# Editing a nanobody against a Regulator of ribonuclease activity B domain-containing protein

The target is a Regulator of ribonuclease activity B domain-containing protein from Alphaproteobacteria.

Target sequence: MSLFEDNATILRKIESDGNDLGSPRSIDFCHIFPDKISADAFAQVAETEGFAIAVEEVERETNPWDVTVSKEMTPTCSAITDTEERLDALARSYQGRADGWGFFNV

Starting nanobody, numbered sequentially along the chain: EVQLVESGGRLVRTGGSLRLSCAASGFLSSRYAMGWFRQAPGKEREVVAAISGINGETWHADFVKGRFTISRDNAKNTVYLQMNSLKPEDTAVYYCAAMKMVGGNGDPNADYWGQGTQVTVSS

Predicted structure:
């Protein structure tokens, strides 16, 4: 199943739970890295592209550096998937990879 | 394990102000949002305000809009609720909570709760 189809399934479930997906909101895209230098390099590039940034070390045996980047967008399947793919490619050029996405529902 | 500890609840007069604090002990990833909930006697628990761990974006319930402000001190791993223009209707136990995001690898349910702090507003 493609990333697009996976994200479509997730978004249908979120919408069926009563969330409005038609308005812009801050979407968080998560990434993991093997070391701080790699995480910081990715974060710096993402920041120049307009993302808000959080870098953290966590208790994970491999890739213990989390970088979560956030941007306001309407959460359409194409917008999320295109952003996720682009950020994954960037993360992989710094020895990291994508680790999911989400937003807060209050 | 993460524990959330609220403080600052007390008796205040109508029109008064109060600041609640919630300190997180242990590691709490910025992937969690933090928020304040309240429960008055005989009523259901309701969300008051929330703040994103990632970008600091805030949300406030309509019934507190313009009176309460949520904020976060990242250096202290502490979230605050500034409560102004208090009314008797604001009397409740206030709970701090940490909530994971919804999405491709998030869980919408609150994962951690504090034990609560009592706020009482008298005339």
């Amino acid at each position: 199943m493609s990333l697009f189809e996976d994200n479509a399934t997730i978004l249908r479930k979120i919408e069926s739970d009563g969330n409005d997906l038609g308005s812009p909101r801050s979407i968080d895209f998560c990434h993991i890295f093997p070391d701080k230098i790699s995480a910081d390099a990715f974060a710096q590039v993402a920041e120049t592209e307009g993302f808000a940034i959080a870098v953290e070390e966590v208790e994970r045996e491999t890739n213990p550096w989390d970088v979560t980047v956030s941007k306001e967008m309407t959460p359409t399947c194409s917008a999320i998937t295109d952003t996720e793919e682009r950020l994954d490619a960037l993360a992989r050029s710094y020895q990291g990879r994508a680790d999911g996405w989400g937003f807060f529902n209050v | 394990e993460v524990q959330l500890v609220e403080s600052g609840g007390r008796l205040v007069r109508t029109g008064g102000s109060l600041r609640l604090s919630c300190a997180a002990s242990g590691f709490l990833s910025s992937r969690y949002a933090m928020g304040w909930f309240r429960q008055a006697p005989g009523k259901e628990r309701e969300v008051v305000a929330a703040i994103s761990g990632i970008n600091g974006e805030t949300w406030h319930a309509d019934f507190v809009k313009g009176r309460f402000t949520i904020s976060r001190d990242n250096a202290k791993n502490t979230v605050y609720l500034q409560m102004n223009s208090l009314k008797p209707e604001d009397t409740a136990v206030y709970y701090c909570a940490a909530m994971k995001m919804v999405g491709g690898n998030g869980d919408p349910n609150a994962d951690y709760w504090g034990q609560g702090t009592q706020v009482t507003v008298s005339s």

All structures and outcomes here come from computation, not from experiment.

## Variant 1: S29->H and I54->L

With S29->H in CDR1 and I54->L in CDR2, the modelled interaction gets weaker than in the starting design, which remains the baseline. Originally, S29 hydrogen-bonds to target E56, and I54 rests against target D28 and T68. The variant cannot be placed reliably on the target, so its contacts are unknown.

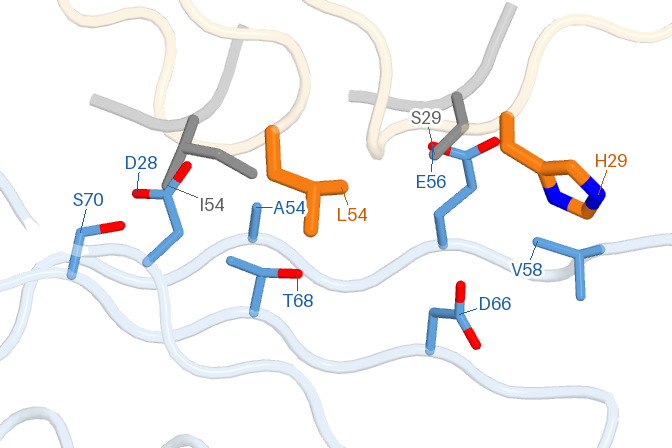
S29->H and I54->L near target D28, E56 and T68, with old side chains gray, new ones orange and target residues blue. Only one of the repeated predictions is pictured each time, with dashes for its possible hydrogen bonds; only those that persist from model to model count as bonds in the text.

## Variant 2: S30->D, Y32->R and M101->T

Combining S30->D, Y32->R and M101->T makes the modelled interaction much weaker. In the baseline, S30 hydrogen-bonds to target E56, Y32 has no steady partner, and M101 lies across target D28, G102, F103 and F104. Aspartate may repel E56, and threonine may lack methionine's reach, but no dependable structure supports either idea.

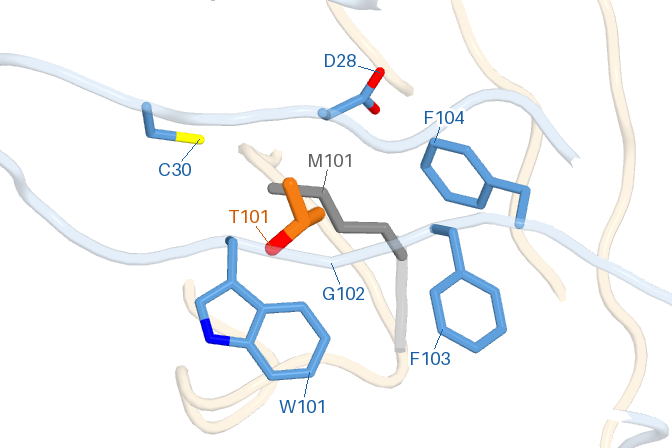
M101->T beside target D28, G102, F103 and F104.

## Variant 3: S29->I, M101->Y and V102->S

After S29->I, M101->Y and V102->S, the modelled interaction weakens sharply. Baseline V102 pairs its backbone with that of target F103 and touches target N105. The new arrangement is uncertain. Serine offers less nonpolar surface at 102, isoleucine lacks the hydroxyl of S29, and tyrosine is bulkier than methionine, so any of these could contribute.

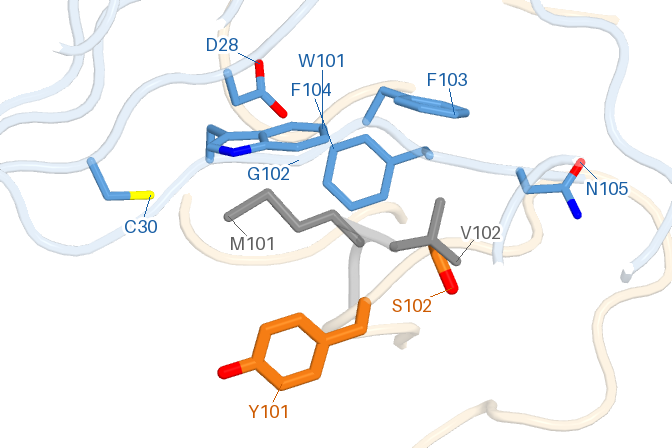
M101->Y and V102->S, overlaid on the baseline pose, near target F103, F104 and N105.

## Variant 4: G104->K

The CDR3 edit G104->K makes the modelled interaction much stronger, and this variant becomes the baseline. Glycine offers only a backbone hydrogen bond to target W101. Lysine keeps it, lies against target I10, G100 and W101, and forms a salt bridge with target E84. Its hydrocarbon stem and positive tip appear well matched to a nonpolar patch bordered by an acid.

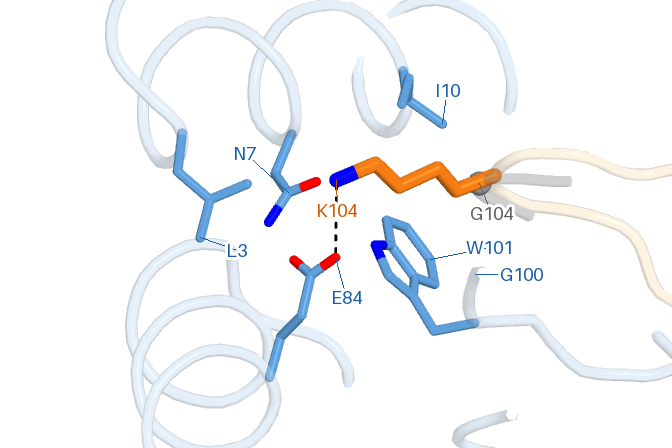
G104->K among target I10, E84, G100 and W101.

## Variant 5: K104->A

With K104->A, the modelled interaction gets weaker, so lysine stays. Alanine still touches target W101 and keeps the backbone bond, but loses target I10, G100 and E84. New contacts from binder F27 to target E59 and binder I54 to target F104 do not compensate, suggesting that lysine's length and charge matter.

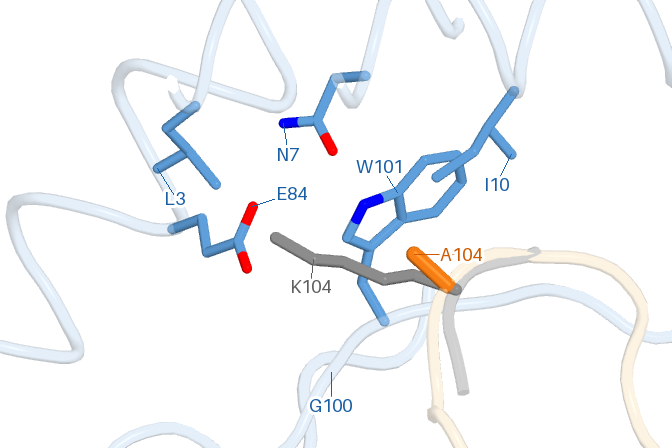
K104->A beside target I10, E84 and W101.

## Variant 6: L28->I, R31->K and K104->R

Together, L28->I, R31->K and K104->R leave the modelled interaction much weaker. Binder position 28 loses a marginal touch on target E56. K31 keeps the salt bridge to target D99 but loses the one to D66. R104 retains the bridge to target E84 and adds a hydrogen bond to target N7. Losing D66 is a plausible cause, since arginine's broad tip can span acids more readily than lysine's, but that edit is not tested alone.

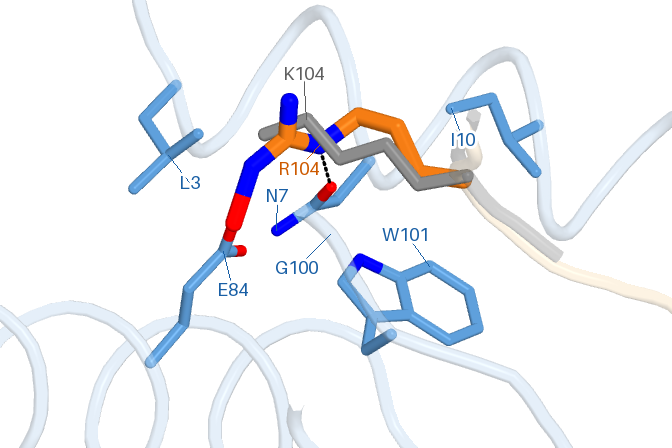
K104->R near target N7, I10, E84 and W101.

## Variant 7: S30->D, A33->V and N55->V

The edits S30->D, A33->V and N55->V greatly weaken the modelled interaction. In the baseline, S30 and N55 hydrogen-bond to target E56 and S26 respectively, while A33 sits against target F104. Without a trustworthy new pose, charge repulsion at 30, crowding at 33 and a lost bond at 55 are only possibilities.

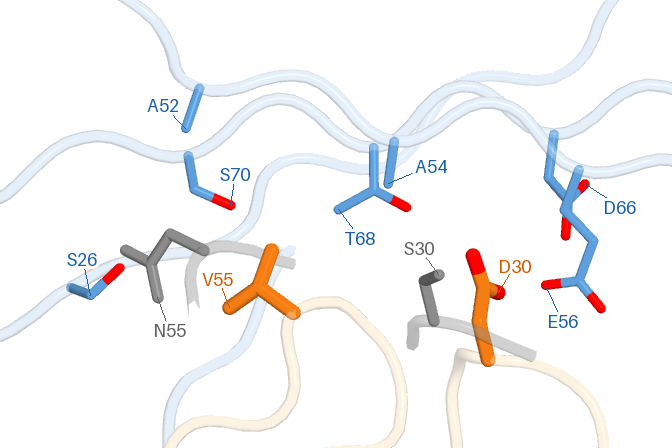
S30->D and N55->V near target S26, E56 and S70.

## Variant 8: S29->F and R31->D

Pairing S29->F with R31->D gives a much weaker modelled interaction. The variant's placement is unresolved, but aspartate would put a negative charge where R31 bridges the negative target residues D66 and D99. Phenylalanine also lacks the hydroxyl that S29 can offer target E56.

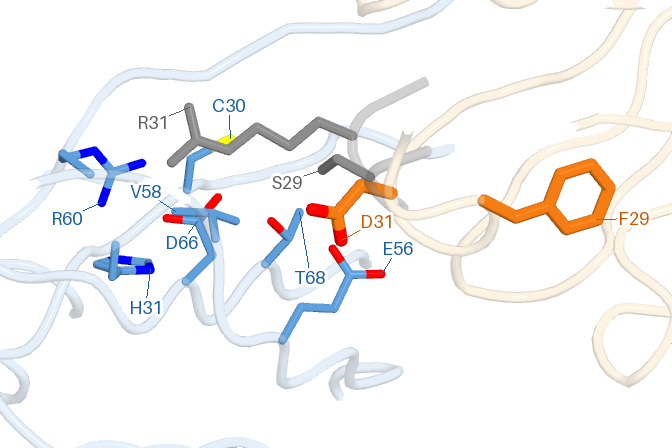
S29->F and R31->D, overlaid on the baseline pose, near target C30, E56, R60 and D66.

## Variant 9: S30->L and D107->E

With S30->L and D107->E, the modelled interaction gets stronger, and both edits join the baseline. L30 keeps the backbone hydrogen bond to target E56 and replaces serine's side-chain bond with packing. D107 has no steady contact, whereas E107, one carbon longer, reaches a salt bridge with target R60. Binder F27 also gains target E59. Either edit, or both, could explain the gain.

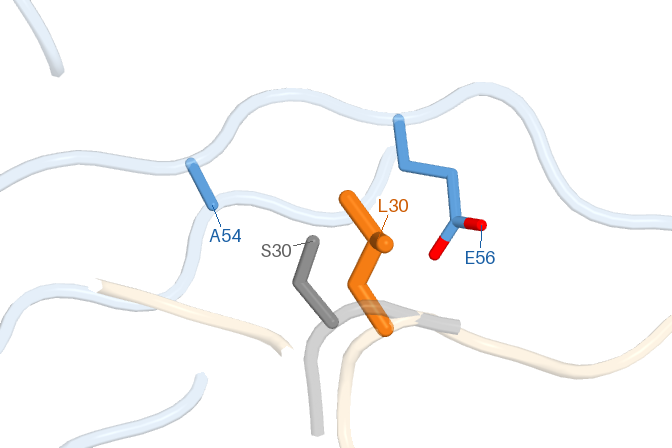
S30->L beside target A54 and E56.

## Variant 10: S29->M, R31->L and N55->Y

Introducing S29->M, R31->L and N55->Y weakens the modelled interaction considerably. All the replaced residues make polar contacts: S29 with target E56, R31 with target D66 and D99, and N55 with target S26. No reliable complex emerges, although an uncharged leucine clearly cannot preserve salt bridges.

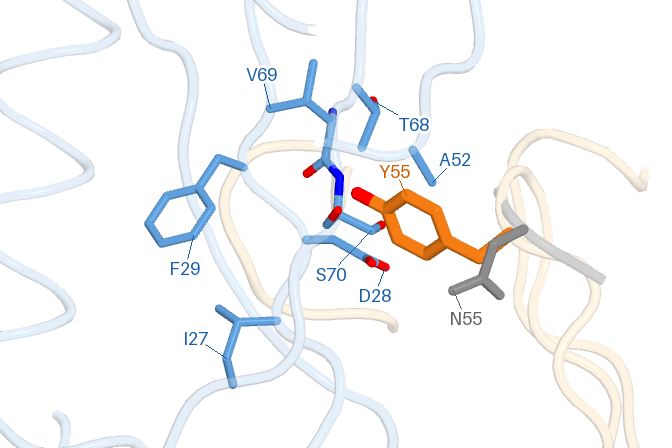
N55->Y, overlaid on the baseline pose, near target D28, A52, T68 and S70.

## Variant 11: F27->N, K104->P and G106->M

Under F27->N, K104->P and G106->M, the modelled interaction becomes much weaker. N27 hydrogen-bonds to target E59 but gives up target E56 and V58. P104, with neither a charge nor a backbone NH, loses the bridge to target E84 and the bond to target W101. M106, like glycine, only grazes the target, and binder M101 loses target C30, W101 and G102. Disruption of CDR3 probably outweighs the packing gained elsewhere on target F104 and V106.

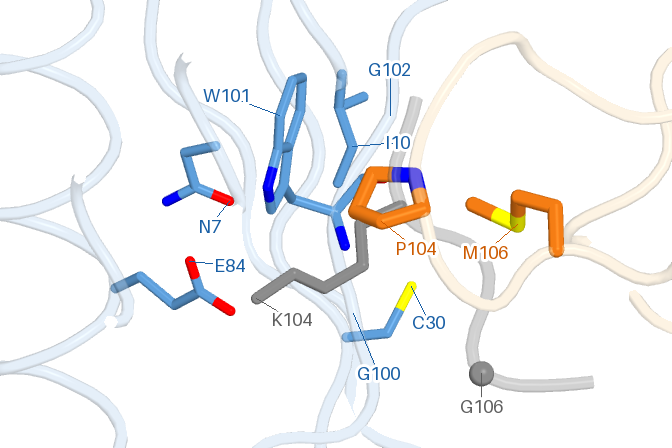
K104->P and G106->M near target I10, C30, E84 and W101.

## Variant 12: L30->Y, N55->Q and E107->D

The combination of L30->Y, N55->Q and E107->D makes the modelled interaction weaker. Y30 keeps its hold on target E56 and adds target A54. Q55 trades the hydrogen bond to target S26 for contact with target A52, and D107 loses the bridge to target R60. The lost polar links may explain the decline, though neighbouring packing also shifts.

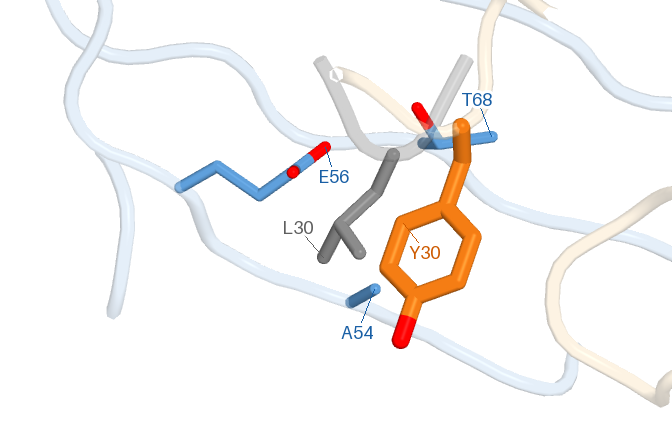
L30->Y beside target A54, E56 and T68.

## Variant 13: G53->Q, I54->V and M99->L

With G53->Q, I54->V and M99->L, the modelled interaction grows stronger, and all three are carried forward. The smaller V54 keeps target A54 and T68 while exchanging target D28 for I53, and binder E57 gains a hydrogen bond to target S26. Q53 merely brushes target A54, and L99, like methionine, hardly meets target F104. CDR2 may sit more comfortably, but no single edit can be credited.

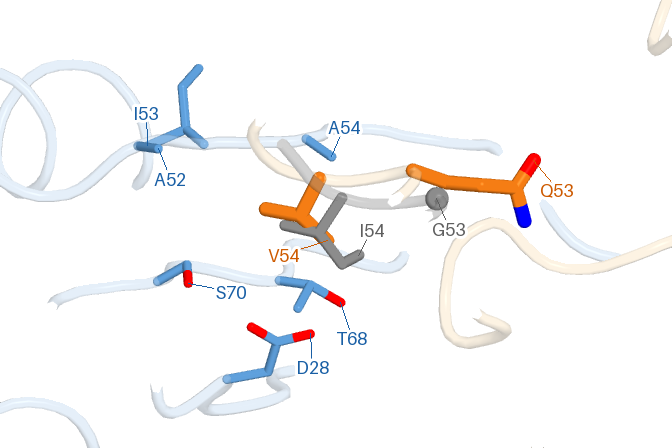
G53->Q and I54->V near target D28, I53, A54 and T68.

## Variant 14: K104->F

The single edit K104->F leaves the modelled interaction much weaker. The ring touches target C30, W101 and G102, and the backbone bond survives, but target I10 and the E84 salt bridge are lost. Hydrogen bonds from binder S29 to target E56 and binder N55 to target S70 also disappear. Aromatic bulk seems a poor substitute for a flexible, charged chain here.

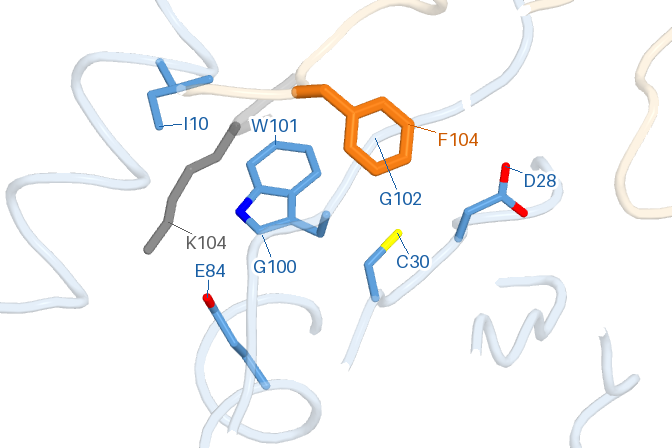
K104->F among target I10, C30, E84, W101 and G102.

## Variant 15: F27->Y

After F27->Y, the modelled interaction is about the same, and the baseline keeps phenylalanine. F27 lies against target E56, V58 and E59. Tyrosine retains V58 and hydrogen-bonds to E56 but loses E59, apparently an even exchange.

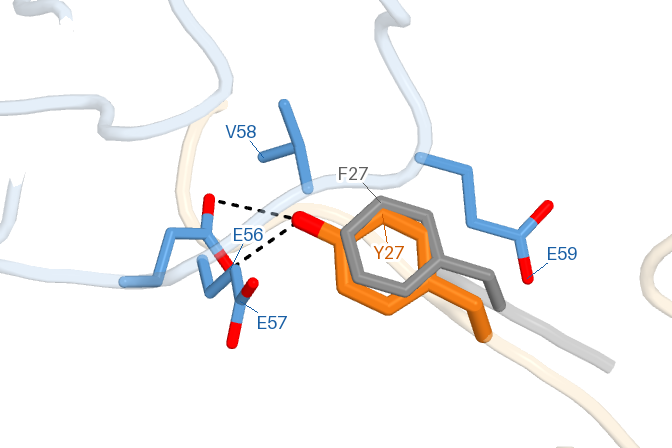
F27->Y beside target E56, V58 and E59.

## Variant 16: A50->L

With A50->L, the modelled interaction is essentially unchanged, so alanine stays. A50 touches target V106, whereas leucine meets target F104, as binder S52 and W59 now do too. Binder M101 meanwhile loses target C30 and W101, which may cancel the gains.

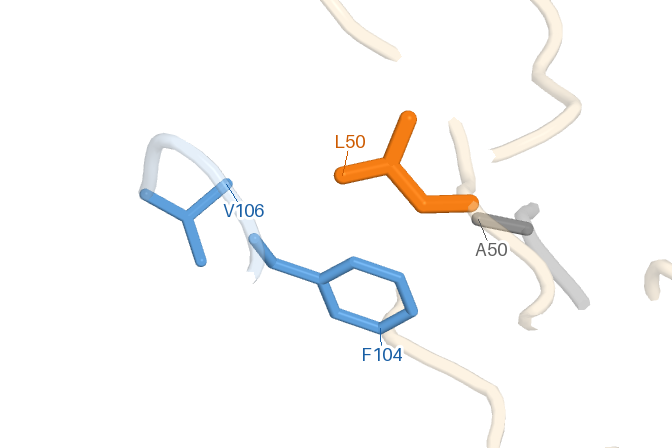
A50->L near target F104 and V106.

## The final design

Variant 13 is the best overall, with a much stronger modelled interaction than the start and a confidently predicted interface. It carries S30->L, G53->Q, I54->V, M99->L, G104->K and D107->E.

Final sequence: EVQLVESGGRLVRTGGSLRLSCAASGFLSLRYAMGWFRQAPGKEREVVAAISQVNGETWHADFVKGRFTISRDNAKNTVYLQMNSLKPEDTAVYYCAALKMVGKNGEPNADYWGQGTQVTVSS

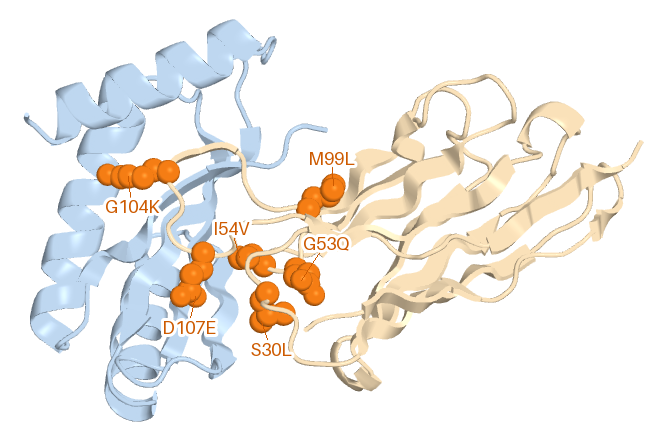
The final complex, with the target pale blue, the binder pale orange and side chains that differ from the start as orange spheres.

## What this target wants from a binder

The predictions most clearly favor lysine at binder position 104, combining a backbone bond to target W101, packing against target I10 and a salt bridge to target E84. Glycine, alanine and phenylalanine each do worse. Less directly, they favor arginine at 31 for target D66 and D99, and glutamate at 107 for target R60.

Around these charges, the favored design uses small polar side chains at 29 and 55 to hydrogen-bond with target E56 and S26. Nonpolar L30, V54, M101 and V102 supply packing, with backbone bonds at 30 and 102, while binder A33 and W59 cover target F104 and V106. Position 27 accepts phenylalanine or tyrosine, and position 50 alanine or leucine.

The predictions disfavor variants that replace S29, R31, N55 or M101, or that put aspartate at 30 or proline at 104. Those edits appear only in combinations, so their individual costs remain uncertain.